The target is an Hpt domain-containing protein from Hyphomicrobiales: MLIHASFGAPELSSRIGDRHLAEEEHMAKNSAPAIPADETAPVDLAHLHRYTLGNAALDKEVLDLFRQTAPGYLDGLRSADESKAWVEAAHALKGSARAIGAWKVGLIAERLERLPGGPAGVEKPGLIEELAAALAVVDRFIAVLPAPD

The starting binder is a 79-residue minibinder: MTEEEREEANEEALIPFRFIRDALRKHPSETLLNFYIGQAEEDLKQAEREGLGESDYYKELSQIFEDLKQIRKEFRASQ

Predicted starting complex, target first:
């Protein structure tokens, strides 16, 4: 019976209290500037850990693969002049972002994939700049992650 | 579970494999190739045990498994 594959949202009731609420209480203190511990973090590491079986070295290699491949897909979107190349680049970036838990990048890539007019769409320049900004946030997040033990 | 929910779960399970195959085509890593080839093989065997051997999920994961093995073969030949 394949139980783990059909349900990806675990029930997180650590102390009968919500673990998520405990994180919000922690955010209330005035701590040093670090990546906030909230559910809108640039990369959902809990998602990634599940697929690398909690292996931090594999996490790092997968994240490095994303850093090596995502700029090419962004460049492909900027230069595409045909719908096929446009959709392929947007689709690949959407999948790449979702694989590592970069949910915001995935949402922007999906909007680009479905953009009316595609490479000729009137909203393309704005969406491309949103994508580039979101990718930069993810890149900085990965760059400052602690080294694996 | 509805058929729509099952199809969504199958698509979610394939997303990491699709990314890994496409990324490793451009940036091969023997460590990652070995890991994901093993994971794909284990998941294919589990799908067979669950009677999913003719599903679209199984067909695509089988193709990814073969693609990863081909990438590893080409990478090793280039070393």

The site is a mostly helical, hydrophobic patch that includes the target's Leu58, Val62, Leu65, Phe66, Ala99 and Ile100, bordered by its Glu61, Gln68 and Arg98. The binder covers it with its first two helices and their connecting loop. All structures and binding effects described here come from computation rather than experiment. Each step is compared with the parent sequence, the best design up to that point.

## Step 1: Met1

The first swap is methionine 1 to valine, at a binder terminus with no lasting target contact. It is computed to be neutral. Valine finds no partner either, so the parent stays.

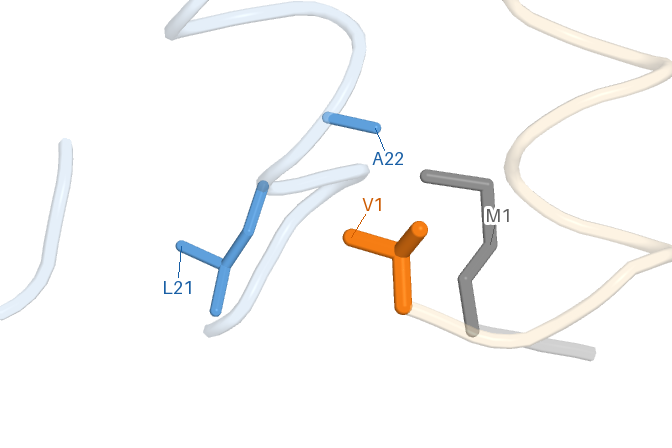
Methionine 1 to valine near the target's Leu21 and Ala22, with the old side chain gray, the new one orange and target residues blue. These views use one predicted model apiece and draw its polar contacts as dashes; the discussion ignores those that don't recur across predictions.

## Step 2: Phe19 and Gln39

Phenylalanine 19 to methionine comes with glutamine 39 to phenylalanine. In helix 1, Phe19 nestles among the target's Leu65, Phe66, Ser96, Ala99 and Ile100; in helix 2, Gln39 grazes its Leu53. The pair is computed to be strongly unfavorable and is dropped. No reliable binding pose emerges. Losing the well-enclosed ring is a plausible cause, though either swap could contribute.

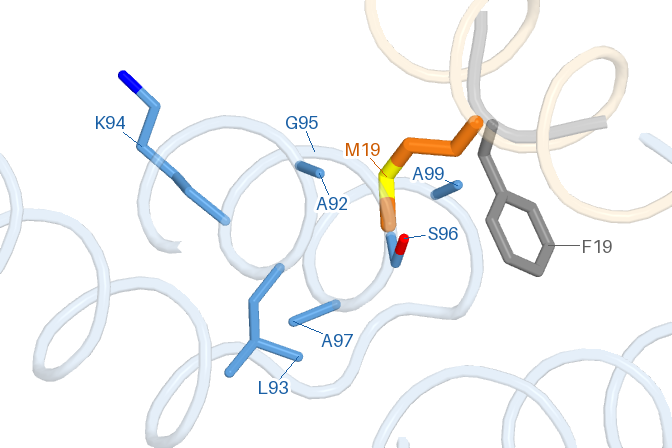
Phenylalanine 19 to methionine, overlaid on the earlier pose near the target's Ser96 and Ala99.

## Step 3: His27

Histidine 27 to phenylalanine changes a loop residue that touches and hydrogen-bonds to the target's Gln68. This is computed to be favorable and becomes the parent sequence. The pose adjusts, and Phe27 lies against the target's Gln68 and Thr69. Broader nonpolar packing apparently outweighs the lost hydrogen bond.

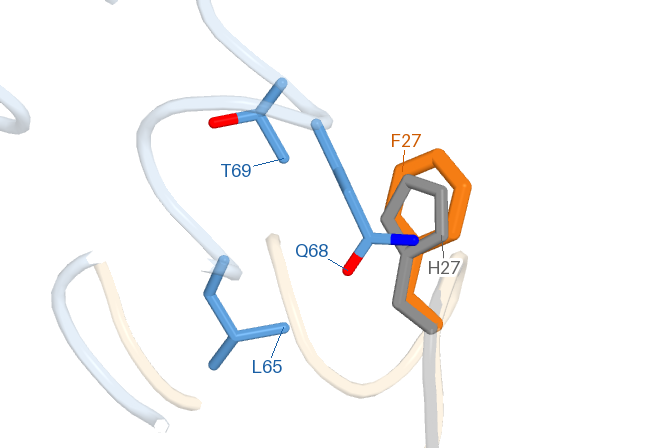
Histidine 27 to phenylalanine beside the target's Leu65, Gln68 and Thr69.

## Step 4: Ala9

Alanine 9 to aspartate alters a helix 1 residue that only brushes the target's Leu12 and Ile16. Predicted binding is essentially unchanged, and the parent stays. Asp9 makes no stable contact, suggesting little depends on this position.

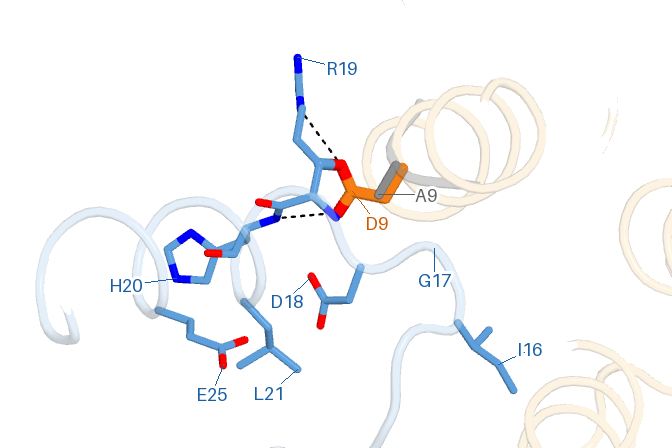
Alanine 9 to aspartate near the target's Ile16 and Arg19.

## Step 5: Phe17

Phenylalanine 17 to tryptophan enlarges a helix 1 side chain with no regular target contact. The swap is computed to be very unfavorable and is discarded. Trp17 also lacks a partner, but the binder moves: its Ile15 loses the target's Ala99, its Ile20 loses Val62, and its Pro16 trades Tyr51 for Ala99. The bulkier ring may act indirectly, by disturbing how the helix sits.

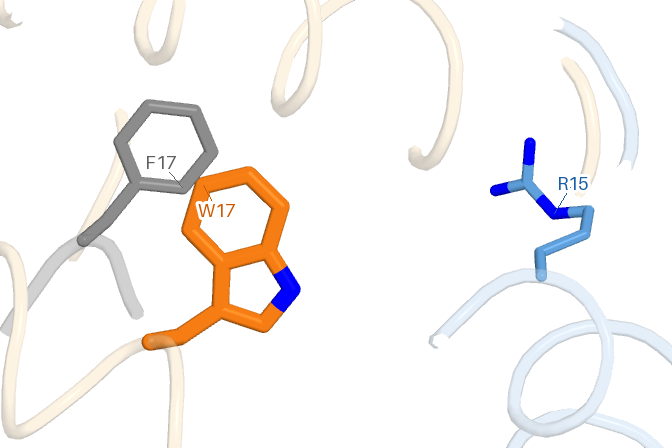
Phenylalanine 17 to tryptophan near the target's Arg15.

## Step 6: Phe27

Phenylalanine 27 to asparagine replaces the ring resting on the target's Gln68 and Thr69. The computed effect is sharply unfavorable, so Phe27 stays. Asn27 reaches only Gln68, while the binder's Thr31 and Tyr36 let go of the target's Glu61 and Val62. A small amide probably covers too little surface to steady this end.

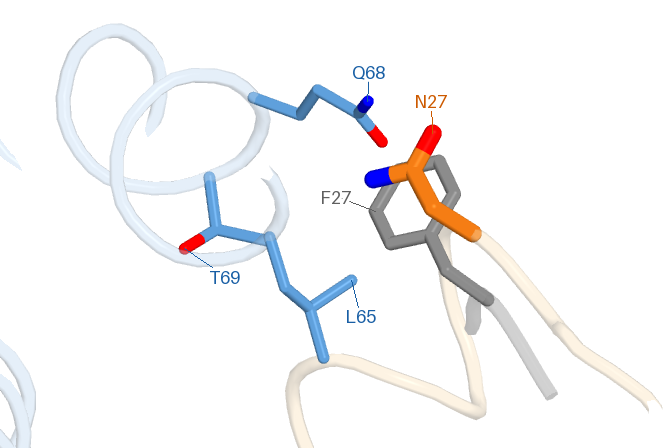
Phenylalanine 27 to asparagine beside the target's Gln68 and Thr69.

## Step 7: Tyr36 and Glu50

Both swaps fall in helix 2: tyrosine 36 to proline and glutamate 50 to methionine. Tyr36 leans on the target's Val62, while Glu50 has no settled partner. Together they are computed to be highly unfavorable and are left behind. Met50 reaches the target's Leu12, but Pro36 and the binder's Ile20 both lose Val62. Proline may distort the helix, though it is not tested alone.

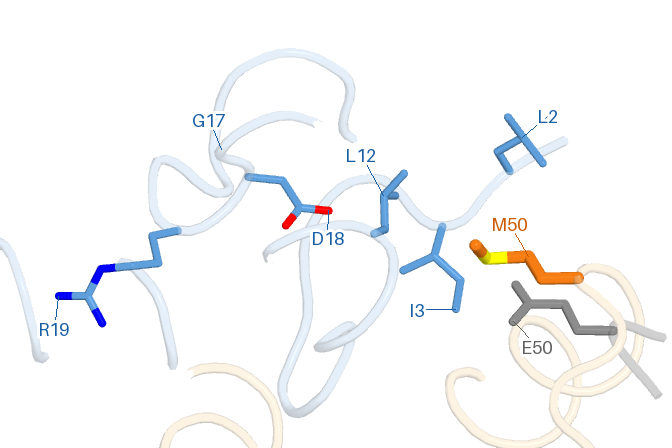
Glutamate 50 to methionine near the target's Ile3 and Leu12.

## Step 8: Ile15 and Phe35

Isoleucine 15 to glutamate accompanies phenylalanine 35 to aspartate. Ile15 touches the target's Arg98 and Ala99, and Phe35, in helix 2, covers its Thr52, Leu53 and Leu58. The combination is computed to be unfavorable, and the parent stands. Glu15 forms a salt bridge with Arg98 but loses Ala99, and Asp35 keeps only Leu58. Placing charges against nonpolar surface may cost more than the bridge returns.

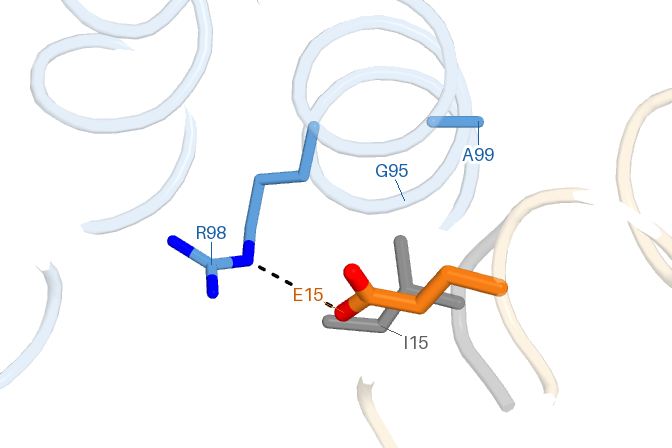
Isoleucine 15 to glutamate beside the target's Arg98 and Ala99.

## Step 9: Leu32

Leucine 32 to phenylalanine changes a helix 2 residue set against the target's Glu61, Val62 and Leu65. It is computed to be severely unfavorable, so leucine remains. The variant has no dependable pose, perhaps because the rigid ring overfills a space that suits leucine.

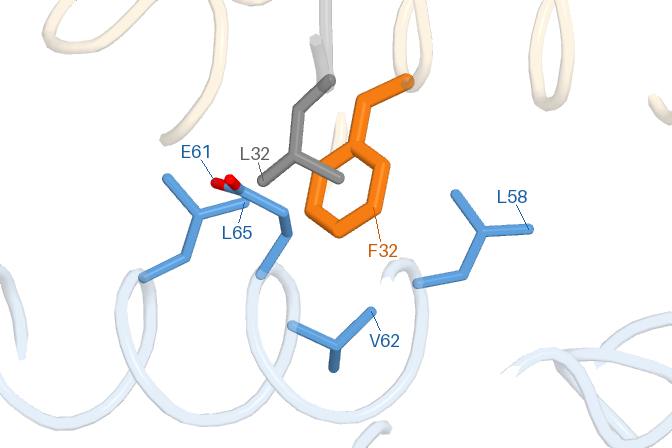
Leucine 32 to phenylalanine by the target's Glu61, Val62 and Leu65.

## Step 10: Ala13 and Phe27

Alanine 13 to serine is paired with phenylalanine 27 to methionine. Ala13 has no persistent contact, and Phe27 rests on the target's Gln68 and Thr69. The result is computed to be strongly unfavorable, and neither is kept. Ser13 skims the target's Gly17, and Met27 touches its Leu65 instead of the former partners. Helix 1 gains contacts, but the binder's Tyr36 loses the target's Val62. A flexible chain may replace the flat ring poorly, although serine could share the blame.

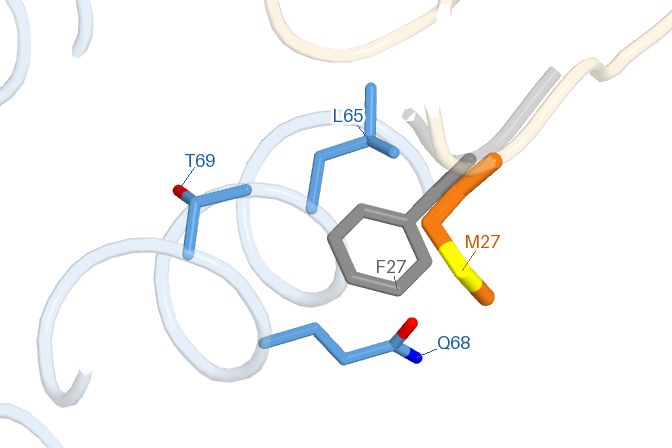
Phenylalanine 27 to methionine near the target's Leu65, Gln68 and Thr69.

## Step 11: Phe19 and Tyr36

Here phenylalanine 19 to methionine joins tyrosine 36 to phenylalanine. Phe19 fills the target's pocket around Phe66 and Ile100, and Tyr36 meets its Val62. This is computed to be very unfavorable, leaving the parent in place. Met19 retains only the target's Ser96, and Phe36 hardly reaches Val62. The vacated pocket seems the likelier problem.

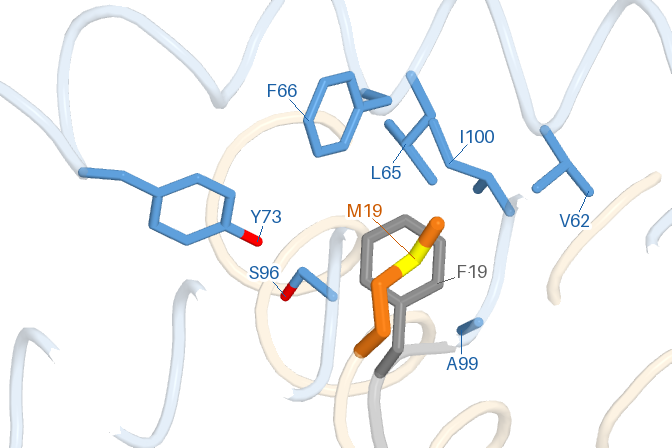
Phenylalanine 19 to methionine among the target's Leu65, Phe66, Ser96, Ala99 and Ile100.

## Step 12: Ala23 and Tyr57

Alanine 23 to glycine comes with tyrosine 57 to phenylalanine. Ala23, in helix 1, touches the target's Leu65, while Tyr57, in helix 3, makes no consistent contact. The pair is computed to be favorable, and both enter the parent sequence. Gly23 only grazes the target's Leu65 and Thr69, Phe57 stays unengaged, and the binder's Phe27 gains Leu65. Removing a methyl group may make room for that ring, but neither swap can be credited alone.

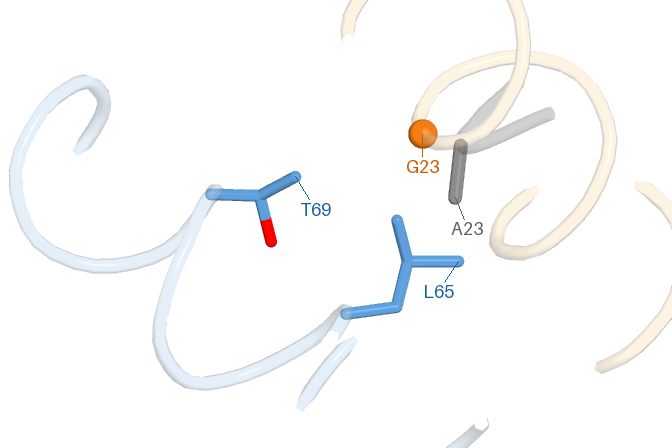
Alanine 23 to glycine beside the target's Leu65 and Thr69.

## Step 13: Tyr36

Tyrosine 36 to phenylalanine is now made alone, where Tyr36 lightly touches the target's Tyr51, Thr52 and Val62. Computed to be favorable, it is carried forward. Phe36 settles onto Val62, probably because a ring without a hydroxyl suits this nonpolar spot. That further implicates Met19 in step 11, although the parent differs.

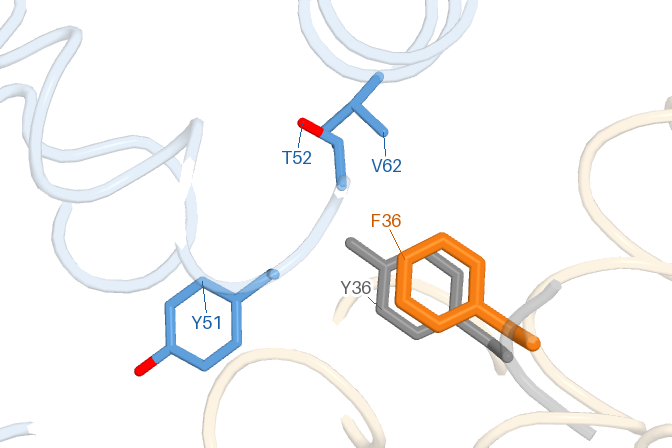
Tyrosine 36 to phenylalanine beside the target's Tyr51, Thr52 and Val62.

## Step 14: Leu24 and Asp43

Leucine 24 to tyrosine is combined with aspartate 43 to glutamine. Leu24, in helix 1, contacts the target's Leu65; Asp43, in helix 2, touches its Leu12 and forms a salt bridge with its Arg15. The outcome is computed to be heavily unfavorable, and both are dropped. Tyr24 scarcely meets Leu65, Gln43 only brushes the target's Ile3, and the binder's Phe36 loses Val62. Poorer packing, the missing charge pair or both could be responsible.

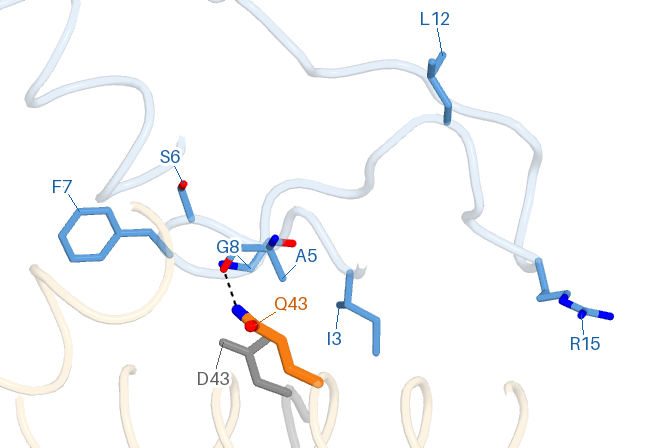
Aspartate 43 to glutamine near the target's Ile3, Leu12 and Arg15.

## Step 15: Phe35

Phenylalanine 35 to glutamine removes a ring spanning the target's Tyr51, Thr52, Leu53 and Leu58. The swap is computed to be about neutral, so the parent stays. Gln35 keeps only Leu58, but the binder's Gln39 gains a hydrogen bond to the Tyr51 backbone, which may compensate. That bond also forms in step 8, where it may be insufficient to offset the added charges.

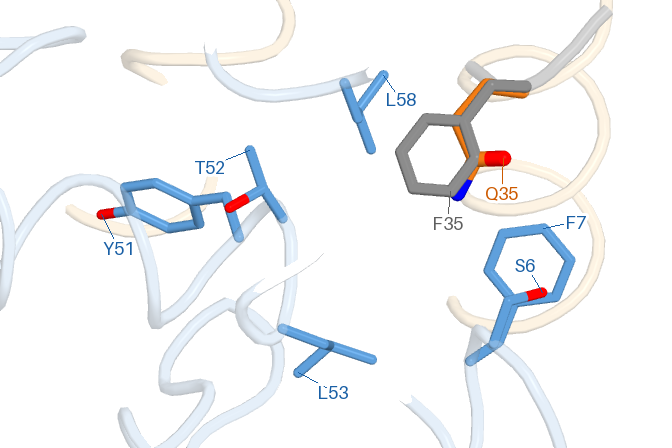
Phenylalanine 35 to glutamine near the target's Tyr51, Thr52, Leu53 and Leu58.

## Step 16: Phe27 and Leu32

Phenylalanine 27 to valine goes with leucine 32 to aspartate. Phe27 covers the target's Leu65, Gln68 and Thr69, and Leu32 meets its Glu61 and Val62. These are computed to be strongly unfavorable and are not retained. No trustworthy pose results. Valine may be too short, and aspartate would put a negative charge beside Glu61.

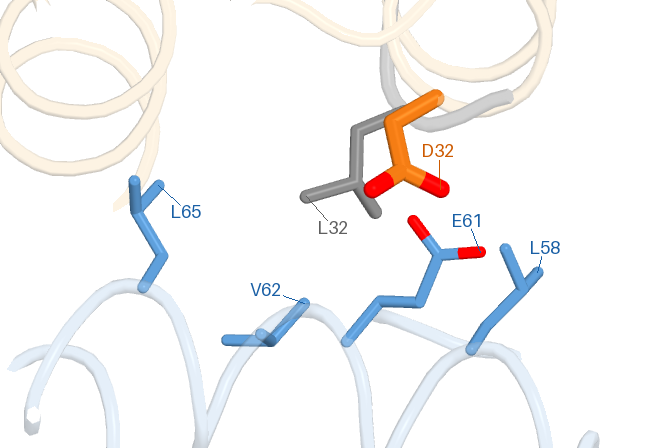
Leucine 32 to aspartate, overlaid on the earlier pose by the target's Glu61 and Val62.

## Step 17: Phe27 and Phe36

The swaps are phenylalanine 27 to lysine and phenylalanine 36 to glutamine. Phe27 lies on the target's Leu65, Gln68 and Thr69, and Phe36 on its Val62. Jointly they are computed to be very unfavorable, so the parent holds. Lys27 just skims Gln68, and Gln36 leaves Val62 to hydrogen-bond with the target's Tyr51. That bond seemingly cannot repay the loss of two rings.

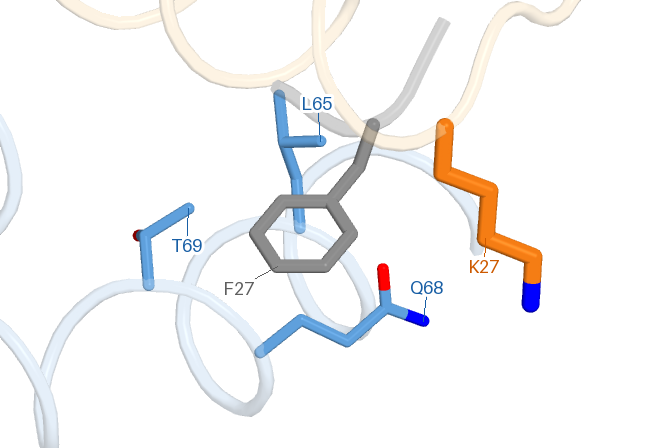
Phenylalanine 27 to lysine beside the target's Leu65, Gln68 and Thr69.

## What this target wants

The best design comes from step 13 and combines Gly23, Phe27, Phe36 and Phe57. Its modelled interface is confident, and its predicted binding is far better than the start's.

Its sequence is: MTEEEREEANEEALIPFRFIRDGLRKFPSETLLNFFIGQAEEDLKQAEREGLGESDFYKELSQIFEDLKQIRKEFRASQ

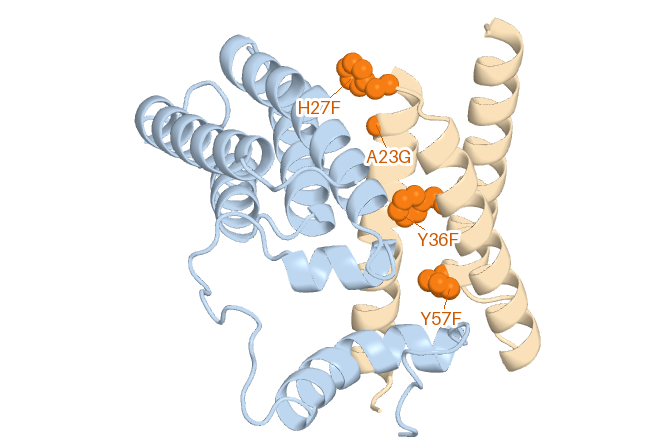
The final complex, with the target pale blue, the binder pale orange and side chains differing from the start as orange spheres.

The predictions favor well-fitted hydrophobic side chains on the binder: Phe19 in the target's Phe66 and Ile100 pocket, Phe27 across its Leu65, Gln68 and Thr69, and Leu32 and Phe36 against its Val62. The evidence is most direct at 27, 32 and 36, where single swaps were made. Gly23 and Phe57 are supported only together, with Phe57 touching the target's Leu12 in the final model. The binder's Leu24 and its Asp43, paired with the target's Arg15, look worth keeping, while positions 1, 9 and 35 each tolerate the one swap tried alone.

The predictions argue against extra bulk at binder positions 17 and 32, against giving up the rings at 19, 27 or 36, and against trading nonpolar packing for new charges.